# Fitting a nanobody to a HicB-like antitoxin

A site that mixes nonpolar side chains with charged ones poses a chemical problem: a binder must cover the oily surface without burying a charge or hydrogen-bonding group that has no partner. Here the target is a HicB-like antitoxin domain-containing protein from unclassified Candidatus Dependentiae, and the binder is a nanobody. All complexes are computed models, and all binding outcomes are predictions rather than measurements.

Target sequence: MESKKKYKSLNYYLSLPWTYTVEQVSDKDKNKIYVVRVNELPGICTDATSLDEAIKLIKEPMKAAFEFYMENGEDIPQPVKEEDFKGNIAYRTTSRRHYLISKEAKEKEQSLSQVIDNLIDSALVHKHRSS

Starting nanobody: DVQLVESGGGSVQAGGSLRLSCAASGRTSGIFYYAWFRQAPGKEREFVVAIYLKRGSTSYADSVKGRFTISVDNAKDTVYLQMNSLKPEDTAVYYCAAIEASPSGKELRLYWGLGTQVTVSS

Numbering runs sequentially along each chain, not by an antibody scheme. Residues belong to the binder unless marked as the target's. Each design is built on and compared with the template, the best design so far.

## 1. Leu110 to Asn

Modeling Leu110 to Asn suggests much poorer binding. In CDR3, the third binding loop, Leu110 rests against target Pro61 and shares a backbone hydrogen bond with target Gly43. Asn keeps both and adds a hydrogen bond to the backbone of target Cys45. Removing water from its polar amide may cost more than that bond repays. The template is unchanged.

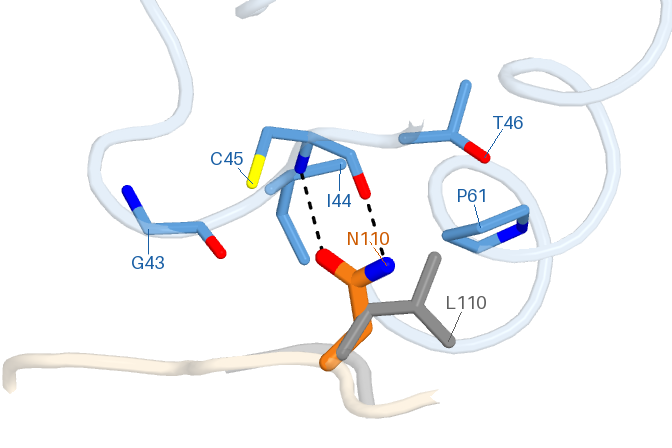
Leu110 to Asn, with the old side chain in gray, the new in orange, and target residues including Gly43, Cys45 and Pro61 in blue. Here and below, any dashes link polar atoms that lie close in one sampled model; some don't hold up in repeat predictions, and the text doesn't count them.

## 2. Arg55 to Gly and Ile99 to Leu

If Arg55 to Gly and Ile99 to Leu are made, the binder is predicted to bind better. In CDR3, Leu99 keeps isoleucine's contact with target Pro61 and also reaches target Ala64. In CDR2, Arg55's salt bridge to target Glu71 disappears, but Lys54 takes it over. Tyr52 shifts from target Ala64 and Glu67 to Glu71, and Gln39 loses its hydrogen bond to target Glu53. Fuller nonpolar packing may contribute, though neither replacement can be credited alone. This design becomes the template.

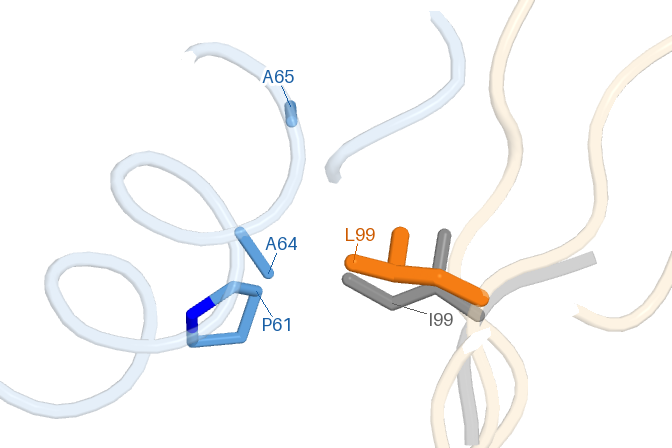
Ile99 to Leu beside target Pro61, Ala64 and Ala65.

## 3. Tyr33 to Asn

Tyr33 to Asn yields a binder expected to grip far less firmly. This CDR1 tyrosine hydrogen-bonds to target Glu60 and covers target Ala64. Asn is probably too short to do both, although the variant gives no reliable model to inspect. Tyr33 stays.

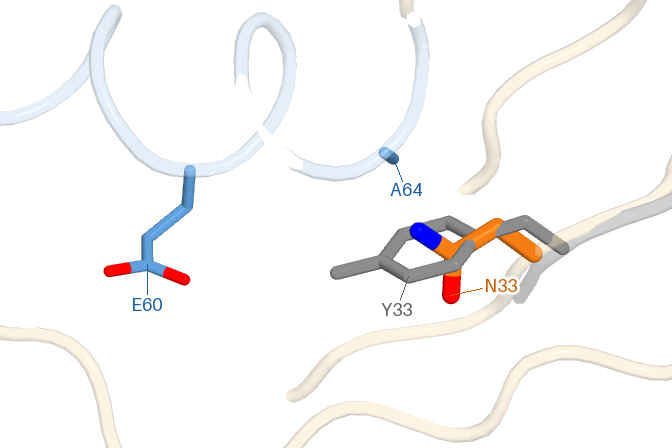
Tyr33 to Asn near target Glu60 and Ala64.

## 4. Phe32 to Arg and Tyr52 to Ala

The form with Phe32 to Arg and Tyr52 to Ala is predicted to perform far worse than the template. Phe32 in CDR1 lies against target Phe68, and Tyr52 against target Glu71. Losing both rings plausibly removes useful packing, but the new contacts are uncertain and the effects inseparable. Neither replacement is kept.

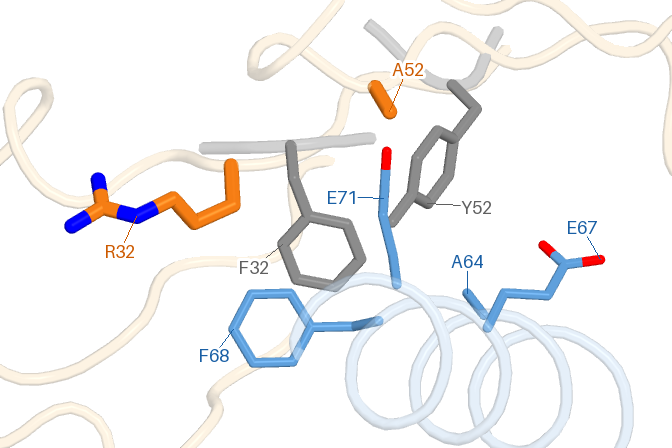
Phe32 to Arg and Tyr52 to Ala, with target Ala64, Glu67, Phe68 and Glu71.

## 5. Leu99 to Phe and Leu110 to Ala

The binder with Leu99 to Phe and Leu110 to Ala should, by prediction, bind far less avidly. Both leucines touch target Pro61, with Leu99 also meeting target Ala64 and Leu110 now meeting target Ile44. Phe may crowd this patch while Ala leaves a gap, but the variant cannot be placed reliably. Both leucines stay.

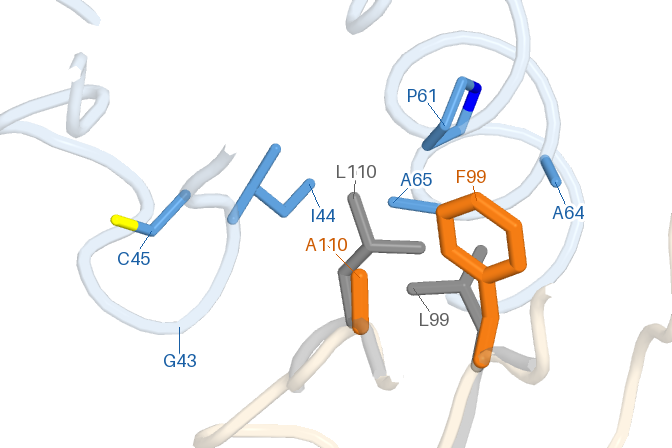
Leu99 to Phe and Leu110 to Ala, overlaid on the template's pose near target Ile44, Pro61 and Ala64.

## 6. Tyr33 to Glu and Gly105 to Glu

Modeling Tyr33 to Glu with Gly105 to Glu suggests much poorer binding. Tyr33 bonds to target Glu60, while Gly105 in CDR3 only grazes target Phe68, Tyr69 and Glu74. Each new carboxylate could therefore face a like charge, though no dependable complex confirms this. The template stands.

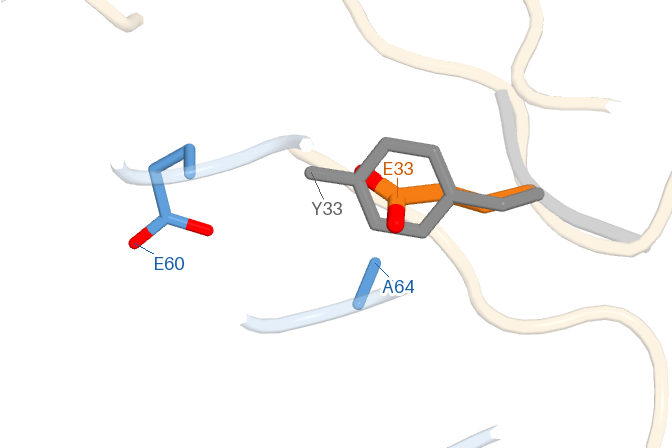
Tyr33 to Glu, overlaid on the template's pose beside target Glu60 and Ala64.

## 7. Gly105 to Tyr

If Gly105 to Tyr is made, predicted binding is worse. The ring turns a glancing approach into packing against target Phe68, Asn72 and Glu74. However, the backbone of Lys106 loses its hydrogen bond to target Tyr69, and Tyr52 returns from target Glu71 to Ala64 and Glu67. Glycine may permit a loop shape that larger residues disturb, and it is retained.

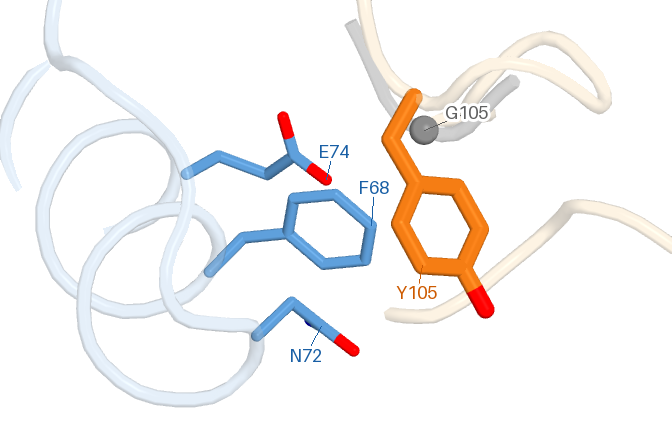
Gly105 to Tyr with target Phe68, Asn72 and Glu74.

## 8. Leu110 to Ile

Leu110 to Ile yields a far weaker predicted grip. Ile preserves leucine's contacts and adds target Cys45, while framework Trp112 switches its hydrogen bond from target Thr46 to the backbone of target Cys45. Branching nearer the backbone may fit poorly, but the contacts do not explain so large a loss. Leu110 stays.

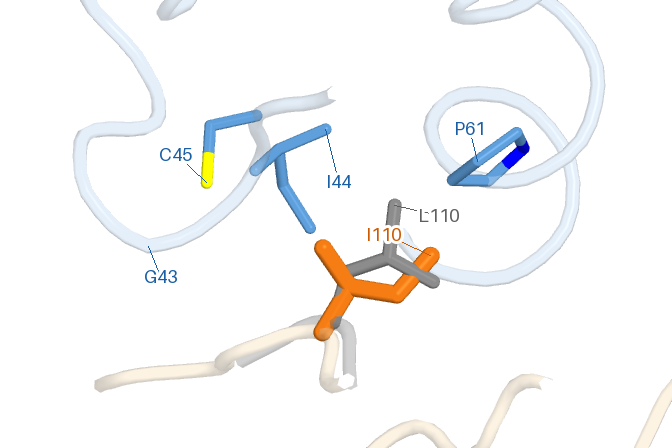
Leu110 to Ile among target Gly43, Ile44, Cys45 and Pro61.

## 9. Phe32 to Leu

The Phe32 to Leu form is predicted to perform far worse than the template. Phe32 meets the ring of target Phe68, whereas the variant has no trustworthy placement. Since Leu is also hydrophobic, the size or flat face of the ring probably matters. Phe32 is retained.

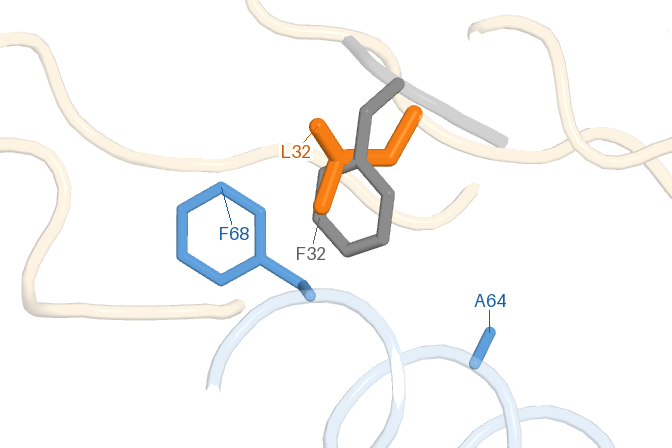
Phe32 to Leu beside target Ala64 and Phe68.

## 10. Leu108 to His

The binder with Leu108 to His is expected to bind much less avidly. Leu108 in CDR3 nestles among target Ala65, Phe68 and Tyr69. A polar imidazole probably suits this largely nonpolar patch poorly, although its position is unresolved. Leu108 stays.

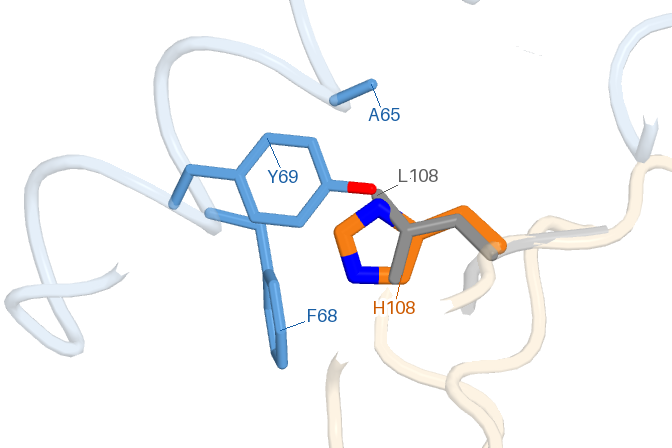
Leu108 to His, overlaid on the template's pose against target Ala65, Phe68 and Tyr69.

## 11. Leu99 to Ile and Leu110 to Ile

Modeling Leu99 to Ile with Leu110 to Ile suggests much poorer binding. Both still touch target Pro61, but position 99 loses target Ala64, and position 110 trades target Ile44 for Cys45. Ile110 alone brings a large predicted loss in design 8, so the share due to Ile99 is unclear. Neither is kept.

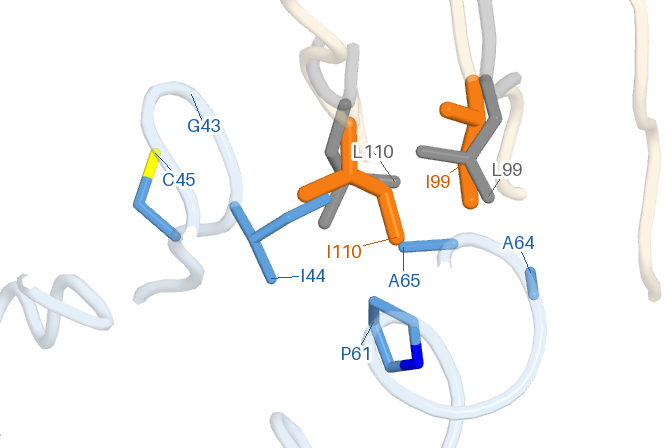
Leu99 to Ile and Leu110 to Ile near target Ile44, Cys45, Pro61 and Ala64.

## 12. Tyr33 to Ala and Leu110 to Ile

If Tyr33 to Ala and Leu110 to Ile are made, predicted binding is far worse. Ala cannot supply tyrosine's hydrogen bond to target Glu60, and Ile110, at the position facing target Ile44 and Pro61, is already disfavored alone. The model is too uncertain to show new contacts, and the template stands.

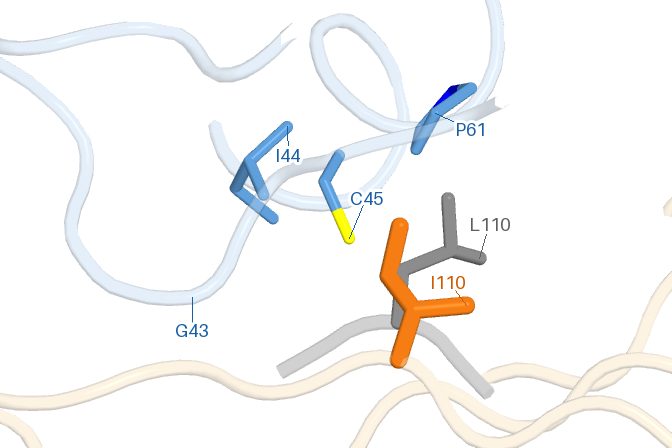
Leu110 to Ile with target Gly43, Ile44, Cys45 and Pro61.

## 13. Tyr33 to Arg and Lys106 to Val

Tyr33 to Arg with Lys106 to Val yields a binder expected to grip far less firmly. Arg might pair with target Glu60, yet may not reproduce the ring's fit over target Ala64. Lys106 in CDR3 bonds to target Tyr69 through its backbone, which Val could distort. No reliable complex distinguishes these possibilities, and both replacements are dropped.

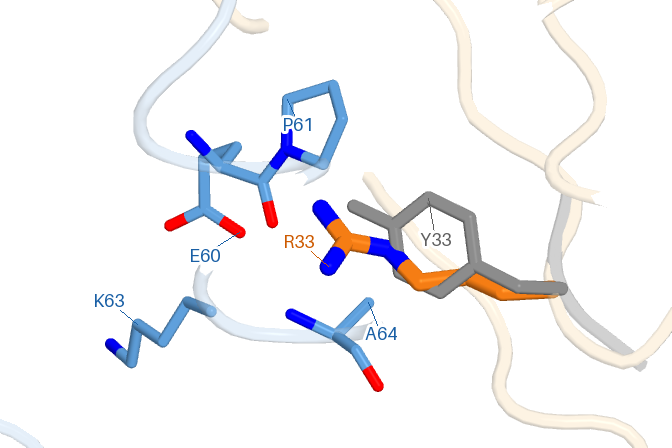
Tyr33 to Arg, overlaid on the template's pose near target Glu60, Pro61, Lys63 and Ala64.

## 14. Leu110 to Met

The Leu110 to Met form is predicted to perform far worse than the template. Met retains target Gly43 and Pro61 as partners but loses target Ile44. The links from Lys54 to target Glu71 and from Lys106 to target Tyr69 also vanish. Together with design 8, this suggests that shape matters here as well as hydrophobicity. Leu110 stays.

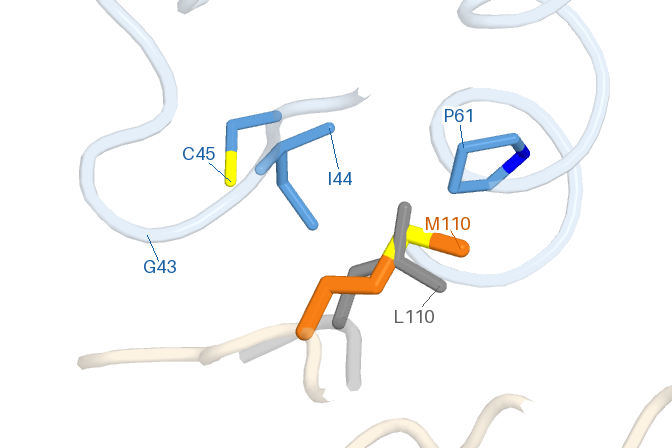
Leu110 to Met beside target Gly43, Ile44, Cys45 and Pro61.

## 15. Arg109 to Tyr

The binder with Arg109 to Tyr is expected to bind more avidly than the template. Both residues at this CDR3 position lie against target Gly43, whose exposed backbone may suit a flat ring. Elsewhere, Tyr33 gains contact with target Pro61, while Tyr52 touches target Glu67 and hydrogen-bonds to the backbone of target Phe68, so the benefit may be partly indirect. The replacement is kept.

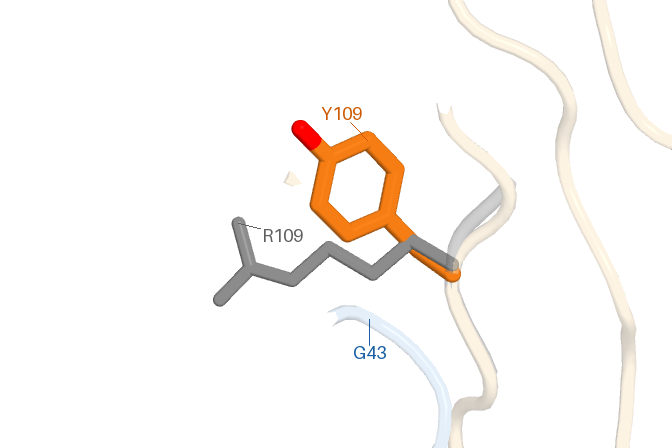
Arg109 to Tyr beside target Gly43.

## What the target asks of a binder

Design 15 is the best overall. It carries Arg55 to Gly, Ile99 to Leu and Arg109 to Tyr, has a confidently modeled interface, and is predicted to bind far better than the starting nanobody.

Final nanobody: DVQLVESGGGSVQAGGSLRLSCAASGRTSGIFYYAWFRQAPGKEREFVVAIYLKGGSTSYADSVKGRFTISVDNAKDTVYLQMNSLKPEDTAVYYCAALEASPSGKELYLYWGLGTQVTVSS

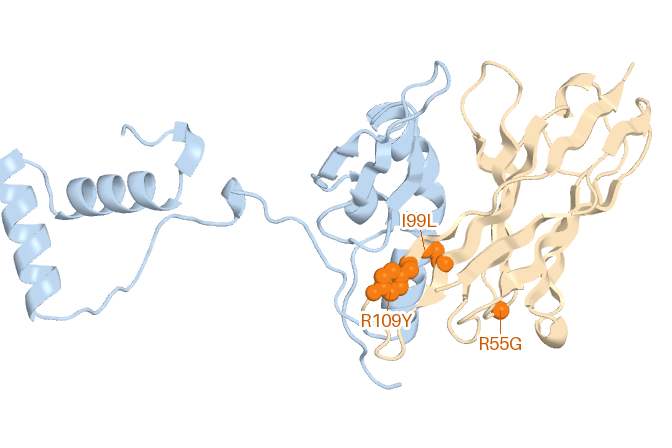
The final complex, with the target in pale blue, the binder in pale orange, and side chains that differ from the start as orange spheres.

The predictions favor closely fitted nonpolar packing over target Pro61, Ala64, Ala65 and Phe68, supplied by aromatic Phe32 and Tyr33 and by leucines at 99, 108 and 110. Tyr33 lacks its hydrogen bond to target Glu60 in the final model, so its ring may matter more than its hydroxyl. The predicted gain with Leu99 is seen only alongside Gly55, whereas Tyr109 is favored on its own.

Around this core, the model shows backbone hydrogen bonds from Leu110 to target Gly43 and from Lys106 to target Tyr69, and a salt bridge from Lys54 to target Glu71. Framework Phe37, Phe47 and Trp112 add packing but are untested.

The predictions disfavor polar replacements at 108 and 110, loss of the rings at 32 and 33, and a bulky residue at 105. At 110 they disfavor even Ile and Met, so neither a conservative replacement nor an added contact ensures better predicted binding.